Shaping a nanobody interface with a Streptomyces acyl carrier protein

The starting design is a nanobody (VHH) whose three binding loops, CDR1 to CDR3, sit against helices and adjoining loops of an acyl carrier protein from Streptomyces. All structures and outcomes here are computed predictions, with no laboratory measurement behind them.

Target sequence: MNQLTYTDLKALILACRSDLEELFESGDLSDTTFDEIDFDSLSRTELAEKINDSSGKEIPDDIVFEAATPRVLLEKVNAYLTGT

Starting nanobody: QVQLQESGGGLVQPGGSLRLSCAASGFTESIKVMGWFRQAPGKEREFVAASYRRLRLNNYADSVKGRFTISTDNAKNTVYLQMNSLNSGDTAVYYCAARGSVGFRVRDPSQYAYWGQGTQVTVSS

Modelled complex:
């Protein structure tokens, strides 16, 4: 797949942190910071690996570690995947 | 540490309304979830509602959904429970609870580190 949807990203996040499943069922977290949901550097590293595996590309780590929210992460990953 | 103080309990007629308050004090910046549990005599403590505070997300037990509304005043570190359409099954001691994590099950009382002393709600005709 050339681009990720929010649904795709949510699935990857939950693969790293299955304990957050009930939180994500409670509402839309697109604009919630990763810090607000306790998404630490280990989880960020795992997420970066899963994004690479899912996309078939090597996304620069700084994209994954610098994005504050899922919306920003999705936008930056998709921009990279499309060459924008 | 965090201290929780409930208020607003009392006696109410069936079909009536009541509003509970829970004020947090102490190291309140660590609190990510505040919620309400209740316990009727001879029964286990059961989940009522929780607020993920700054995330502005809420979770309700099925038995109270549509009748109860949880809300927060983050400036006062206070959570409220508006209880409408009360019936005898709502009679219980209501406990405020808080925890510092958004993960795992918000409905599980073992996941909460801080508890209030409880406030009695009695629904009788």

Numbering runs sequentially along each chain, without an antibody scheme. The binder's Tyr52, Leu55 and Val102 gather around the target's hydrophobic Leu23, with Leu55 also reaching target Glu36 and Val102 reaching Ile37. Binder Leu57 lies against target Ser26 and Gly27. The polar contacts involve acidic target residues: Asp38 forms a salt bridge with binder Lys32, while Asp19 and Glu22 hydrogen bond to the backbone of binder Phe104 and Val106, respectively. Each variant is made from the best design so far, the baseline, and compared with it.

The first variant combines Tyr52Arg, Gly103Phe and Phe104Tyr, and ranks lower. In the baseline, Tyr52 rests on target Leu23, Gly103 grazes Asp19 and Leu20, and Phe104 lies against Asp19. The variant cannot be placed reliably, so its contacts are unknown. A charged arginine may be a poor partner for Leu23, but any of the mutations could be responsible.

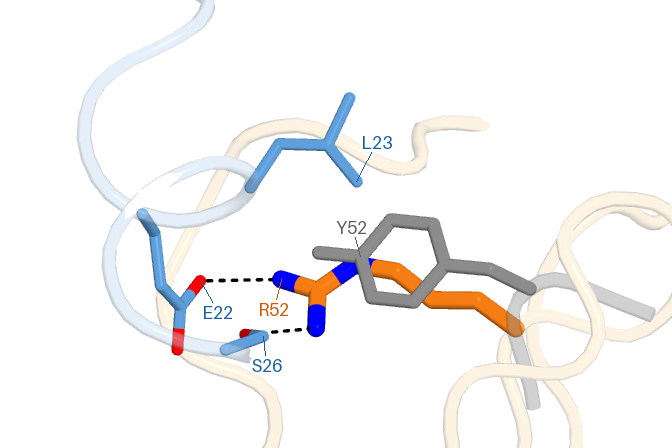
Tyr52Arg near target Glu22, Leu23 and Ser26, with the old side chain in gray, the new one in orange and target residues in blue. Only one of the repeated predictions is pictured each time, with dashes for its possible hydrogen bonds; the discussion ignores those that don't recur across predictions.

Val102Asn with Val106Asn is predicted to be neutral and is not kept. Position 102 moves from the target's Leu23 and Ile37 to Asp38, while binder Phe104 leaves Asp19 for Leu20 and Leu23, perhaps making up for the lost hydrophobic contact. Asn106 retains the hydrogen bond to target Glu22, which uses the binder's backbone and so need not depend on valine.

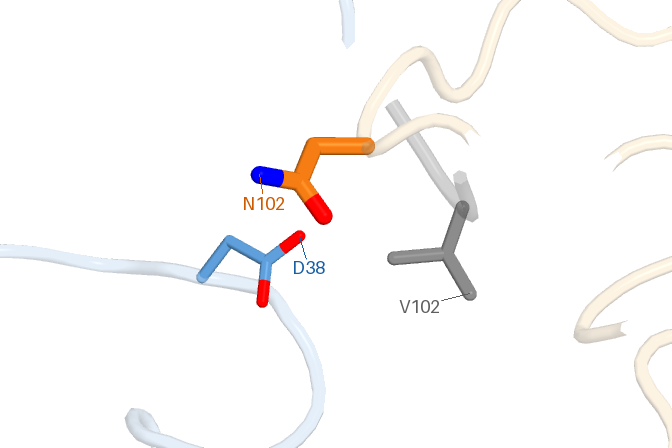
Val102Asn beside target Asp38, with the old binder superimposed on the new pose.

Lys32Arg together with Tyr52Trp ranks higher. Arg32 keeps the salt bridge to target Asp38 and adds a hydrogen bond to the backbone of Glu36, as its branched guanidinium group allows. The broader ring of Trp52 covers target Glu22 and Ser26 as well as Leu23. Elsewhere, binder Asn59 gains a hydrogen bond to Ser26, and Val102 loses touch with Leu23. Both mutations extend an existing interaction, and although their contributions cannot be separated, both enter the baseline.

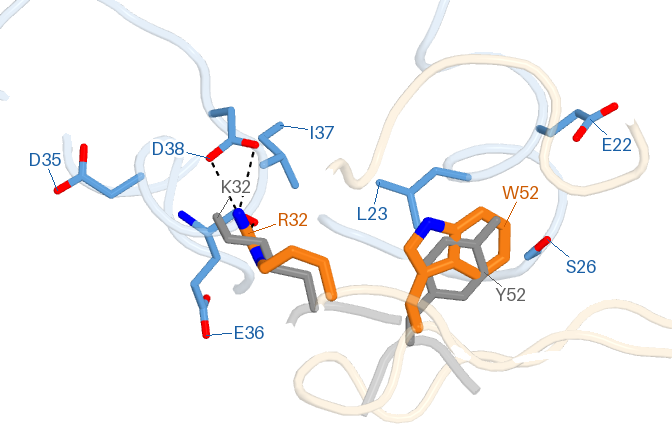
Tyr52Trp and Lys32Arg with target residues including Glu22, Leu23, Ser26, Glu36 and Asp38.

The pair Leu55Arg and Leu57Glu is predicted to be severely damaging. Leu55 normally lies against target Leu23 and Glu36, and Leu57 against Gly27. With both replaced, no dependable binding arrangement emerges. A likely cost is that charged groups must shed water to occupy places where nonpolar leucines fit.

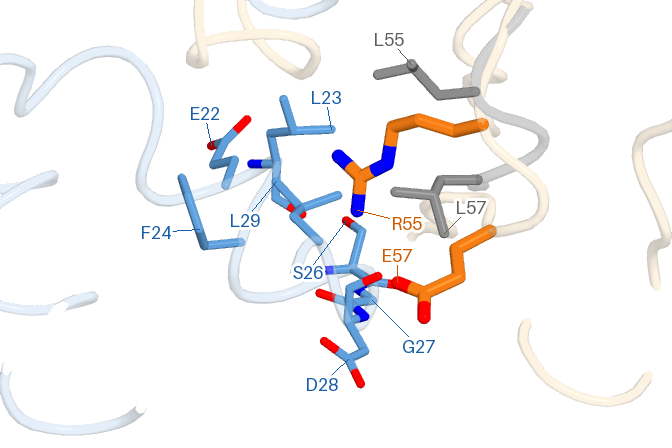
Leu55Arg and Leu57Glu superimposed on the earlier pose, near target Leu23, Ser26, Gly27 and Leu29.

A variant carrying Leu55Val and Val106Tyr ranks far lower. Its position on the target is uncertain. The shorter valine may fail to reach target Leu23 and Glu36 as leucine does, or the bulky tyrosine may disturb the backbone hydrogen bond from position 106 to target Glu22.

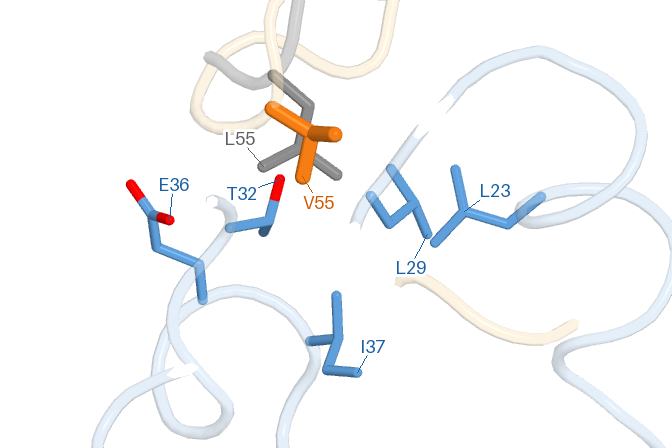
Leu55Val with target Leu23, Leu29, Thr32, Glu36 and Ile37.

With Leu55Ile, Asn59Trp and Phe104Arg, the nanobody is predicted to bind much more weakly. These mutations alter the residues that meet target Leu23 and Glu36, Ser26, and Asp19, respectively, and the complex can no longer be modelled with confidence. Isoleucine preserves hydrophobicity but changes shape. Alongside two much larger changes, its own effect cannot be read.

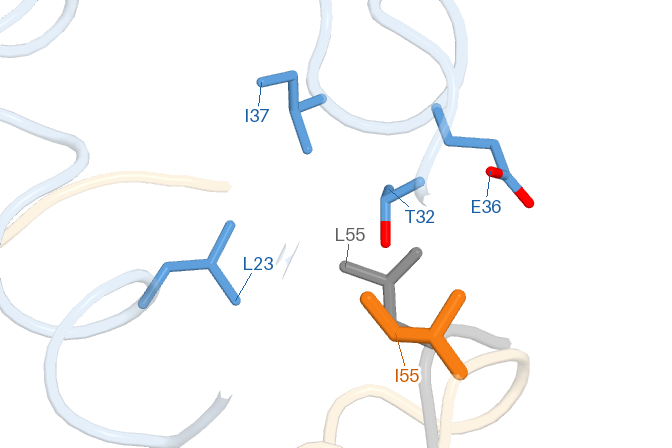
Leu55Ile superimposed on the earlier pose, beside target Leu23, Thr32, Glu36 and Ile37.

On its own, Arg32His is predicted to be deleterious. Arginine links to target Asp38 and the backbone of Glu36, whereas the histidine variant has no well-defined placement. Histidine is shorter and mostly uncharged at neutral pH, which suggests that this acidic edge of the target prefers a long, positive side chain.

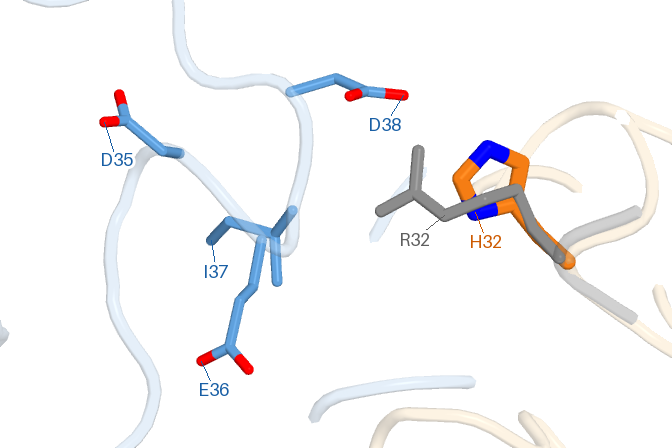
Arg32His facing target Asp35, Glu36, Ile37 and Asp38.

Gly103His plus Val106Asn ranks lower. Glycine's slight contact with target Asp19 and Leu20 gives way to a histidine with no consistent partner, while Asn106 keeps the backbone bond to Glu22. Binder Asn59 switches from Ser26 to Glu22, and binder Arg107 gains a salt bridge to that same glutamate. Since Val106Asn appeared earlier in a neutral pair, suspicion falls on losing glycine, whose flexibility may help shape CDR3.

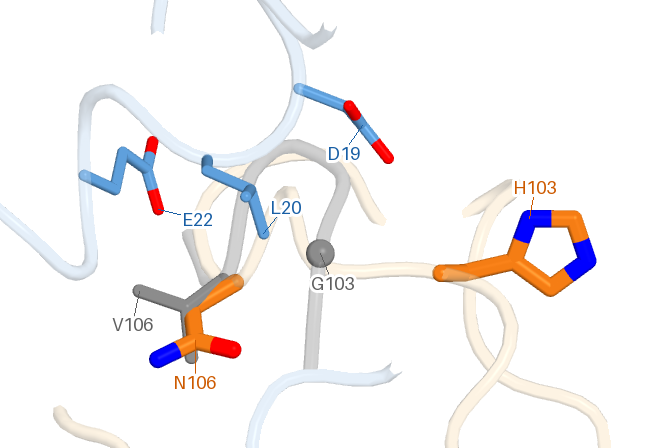
Gly103His and Val106Asn near target Asp19, Leu20 and Glu22.

The combination of Leu57Tyr, Asn58Tyr and Gly103Arg is predicted to be damaging. In the baseline, Leu57 contacts target Gly27, while Asn58 only brushes Ser26 and Gly103 skims Asp19 and Leu20. Every replacement is larger, so crowding is plausible, but the modelled complex is too uncertain to show it.

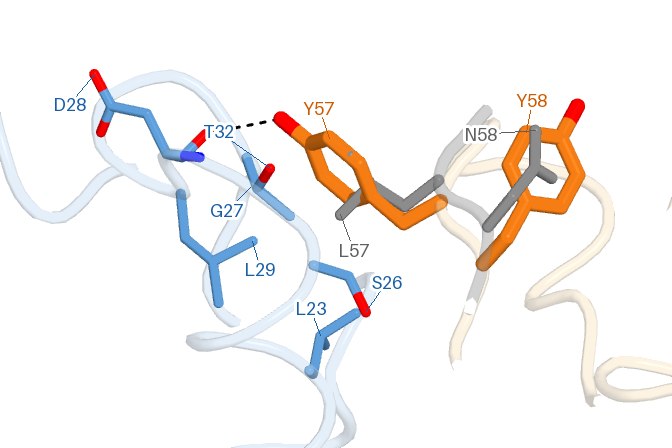
Leu57Tyr and Asn58Tyr near target Leu23, Thr32 and the stretch from Ser26 to Leu29.

Introducing Leu55Asn, Gly103Lys and Arg107Lys gives a variant that ranks far lower. It puts a polar amide where leucine met target Leu23, removes the CDR3 glycine and shortens a basic side chain at the fringe of target Glu22. No reliable contacts remain to indicate which change matters most.

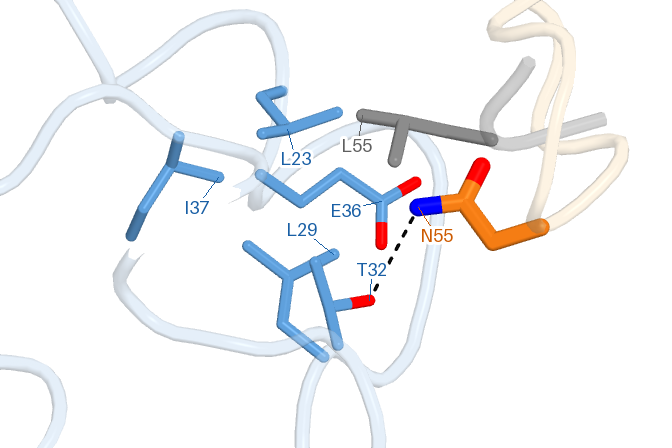
Leu55Asn with target Leu23, Leu29, Thr32, Glu36 and Ile37.

The single mutation Leu57Ile is predicted to be strongly beneficial. Where leucine rests only on target Gly27, isoleucine meets Leu23, Ser26, Gly27 and Leu29, and binder Arg107 also gains a salt bridge to Glu22. The two side chains are isomers, so shape is the likely explanation: branching closer to the backbone appears to fit the surface where the target's helix runs into a loop. Ile57 joins Arg32 and Trp52 in the baseline.

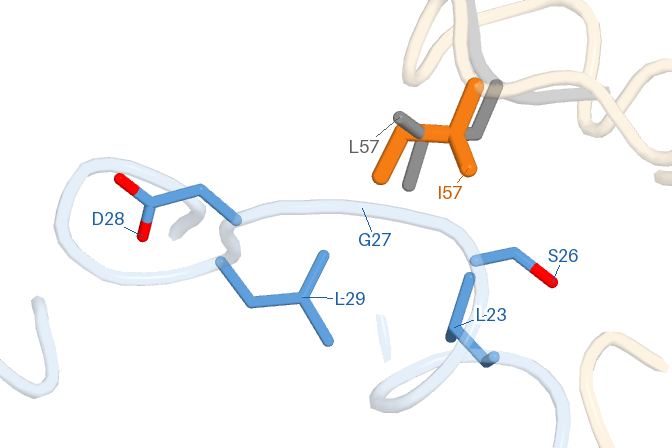
Leu57Ile beside target Leu23, Ser26, Gly27, Asp28 and Leu29.

Asn58Thr ranks about level with this baseline and is not adopted. Either side chain only grazes target Ser26, which suggests a peripheral position. Binder Trp52 loses its contact with target Glu22 at no evident cost.

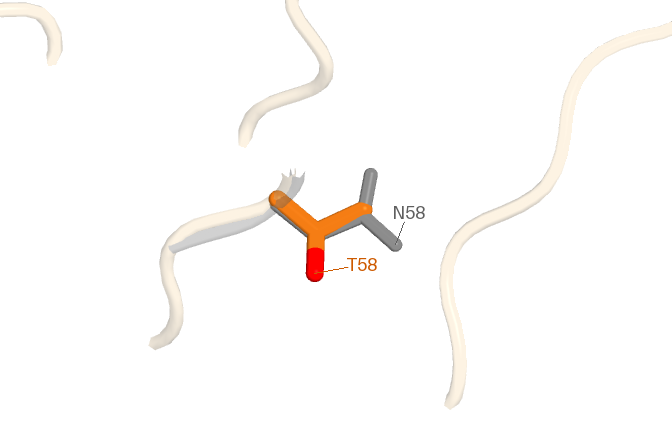
Asn58Thr, with no target residue close enough to be drawn.

Together, Asn59Gln, Val106Thr and Arg107Asn are predicted to be highly deleterious. The baseline uses Asn59 to hydrogen bond with target Ser26, and both Val106 and Arg107 to hold Glu22. Asparagine cannot supply arginine's salt bridge, and the longer glutamine may misalign the bond to Ser26. These remain inferences, because the variant has no trustworthy placement.

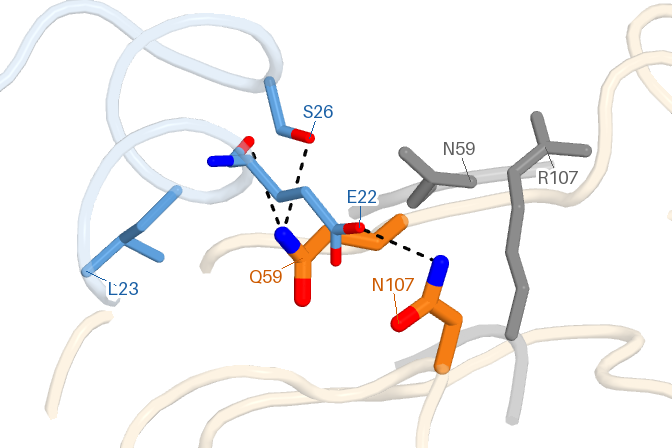
Asn59Gln and Arg107Asn near target Glu22, Leu23 and Ser26.

Trp52Met paired with Leu55His ranks far lower. Both original residues cover target Leu23, with Trp52 extending to Glu22 and Ser26 and Leu55 to Glu36. How the variant would sit is unresolved. A flexible methionine and a more polar histidine probably make a poorer cover for this hydrophobic center.

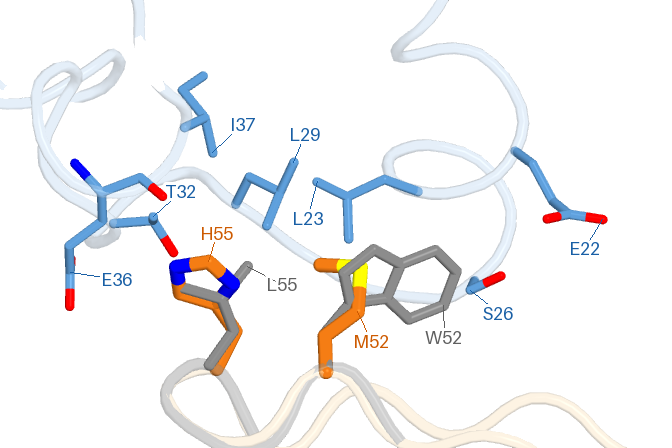
Leu55His and Trp52Met superimposed on the earlier pose, with target residues including Glu22, Leu23, Ser26 and Glu36.

Arg54Lys is predicted to be tolerated, with essentially no change in rank. Neither residue makes a lasting contact with the target, and the positive charge is conserved. The baseline keeps its arginine.

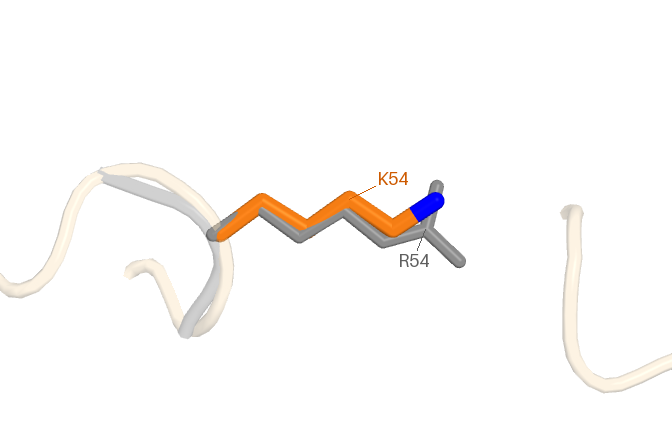
Arg54Lys, with no target residue near enough to appear.

Arg56Gly and Val106Ile together leave the ranking about the same. Position 56 has no regular target partner before or after. Ile106 preserves the backbone bond to target Glu22 and also leans against that residue. Binder Arg105 gains a backbone bond to Glu22, but Arg107 loses its salt bridge there. The gains and the loss may cancel, and neither mutation is carried forward.

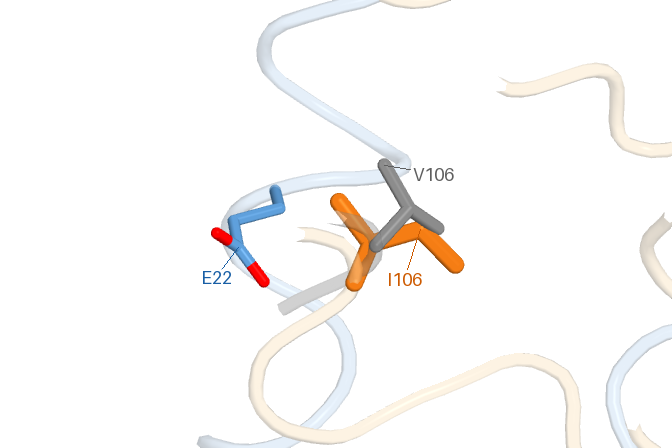
Val106Ile beside target Glu22.

The variant with Arg99Lys, Val102Arg and Ala113Asp is predicted to bind more tightly. Position 102 exchanges a nonpolar contact with target Ile37 for a salt bridge with Asp38, and binder Phe104 settles onto Leu20 and Leu23. In return, Arg32 gives up its bond to the target's Glu36 backbone, and Ile57 its contacts with Gly27 and Leu29. Arg102 is the most direct candidate for the gain, although positions 99 and 113, which stay clear of the target, could influence the loop's shape. All three mutations pass into the baseline.

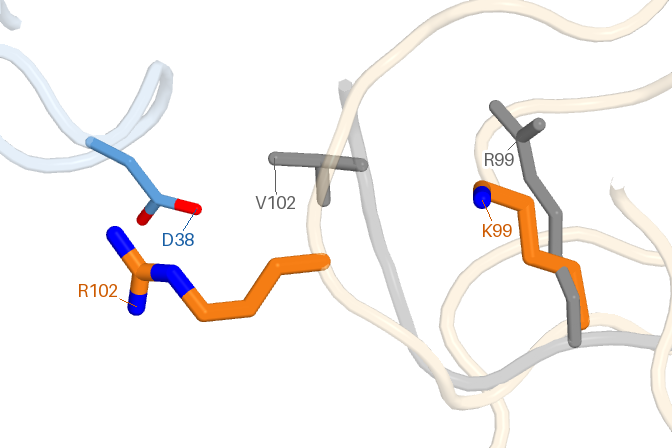
Val102Arg and Arg99Lys with target Asp38, the old binder superimposed on the new pose.

Arg107Lys alone ranks far lower. Lysine retains arginine's backbone bond and packing with target Glu22 and even adds a salt bridge to Glu25, so the local contacts do not explain the result. Farther away, binder Arg32 loses its salt bridge to Asp38, and Trp52 loses contact with Glu22 and Ser26. A seemingly conservative exchange may thus shift how the whole nanobody sits.

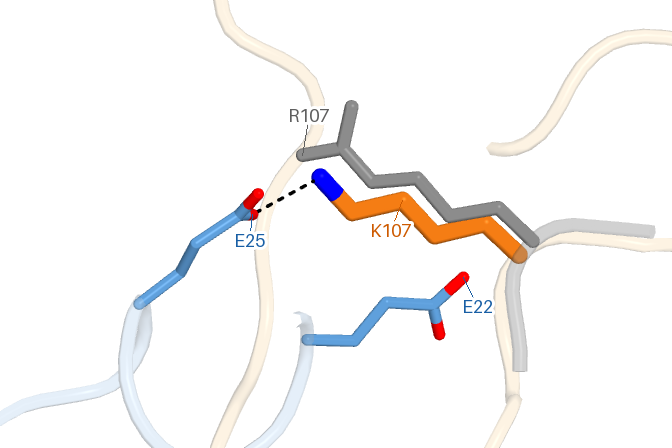
Arg107Lys with target Glu22 and Glu25.

Phe104Leu is predicted to weaken binding. Leucine keeps the backbone bond to target Asp19 and still touches Leu20 and Ile37, but misses Leu23 and Asp38, which phenylalanine reaches. New contacts from binder Ile57 to Gly27 and from Arg105 to the backbone of Ser18 apparently do not compensate. The broad aromatic ring seems better able to span this patch, and Phe104 stays.

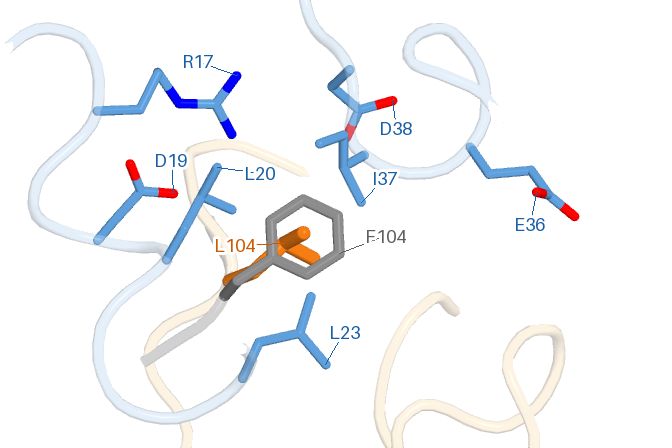
Phe104Leu among target residues including Asp19, Leu20, Leu23, Ile37 and Asp38.

The best design overall carries Lys32Arg, Tyr52Trp, Leu57Ile, Arg99Lys, Val102Arg and Ala113Asp. It ranks far higher than the starting nanobody, and its interface is predicted with confidence.

Final nanobody: QVQLQESGGGLVQPGGSLRLSCAASGFTESIRVMGWFRQAPGKEREFVAASWRRLRINNYADSVKGRFTISTDNAKNTVYLQMNSLNSGDTAVYYCAAKGSRGFRVRDPSQYDYWGQGTQVTVSS

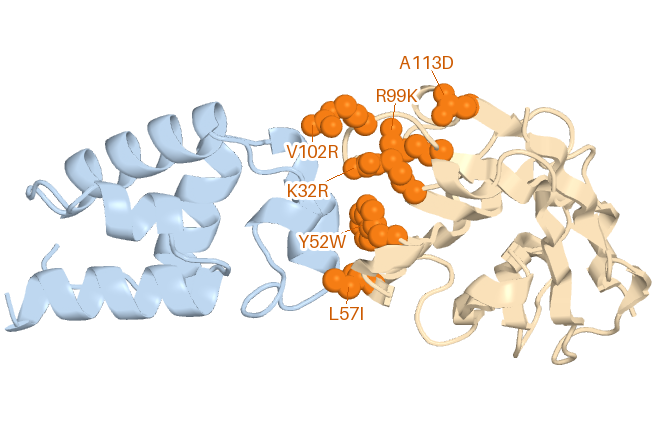
The whole final complex, with the target in pale blue, the binder in pale orange and side chains that differ from the start as orange spheres.

Against this target, the predictions favor a closely fitted hydrophobic cover over Leu23. On the binder, that means tryptophan at 52, leucine at 55, isoleucine at 57 and phenylalanine at 104, whose ring also reaches target Leu20 and Ile37. Single mutations support the choices at 57 and 104. Around this center, the predictions favor long, basic side chains facing the target's acids: Arg32 and Arg102 at Asp38, and Arg107 at Glu22. Binder Arg105 lies on Asp19 and hydrogen bonds to Ser18, Asn59 bonds to Ser26, and the CDR3 backbone holds Asp19 and Glu22.

Binder positions 54, 56 and 58 appear more forgiving, and 106 accepts asparagine or isoleucine in some combinations. The predictions argue directly against histidine at 32, leucine at 104 and lysine at 107. They also discourage placing charged side chains at 52, 55 or 57 and replacing Leu55 or Gly103 at all: every such variant ranks lower, although each carries other mutations that may share the blame.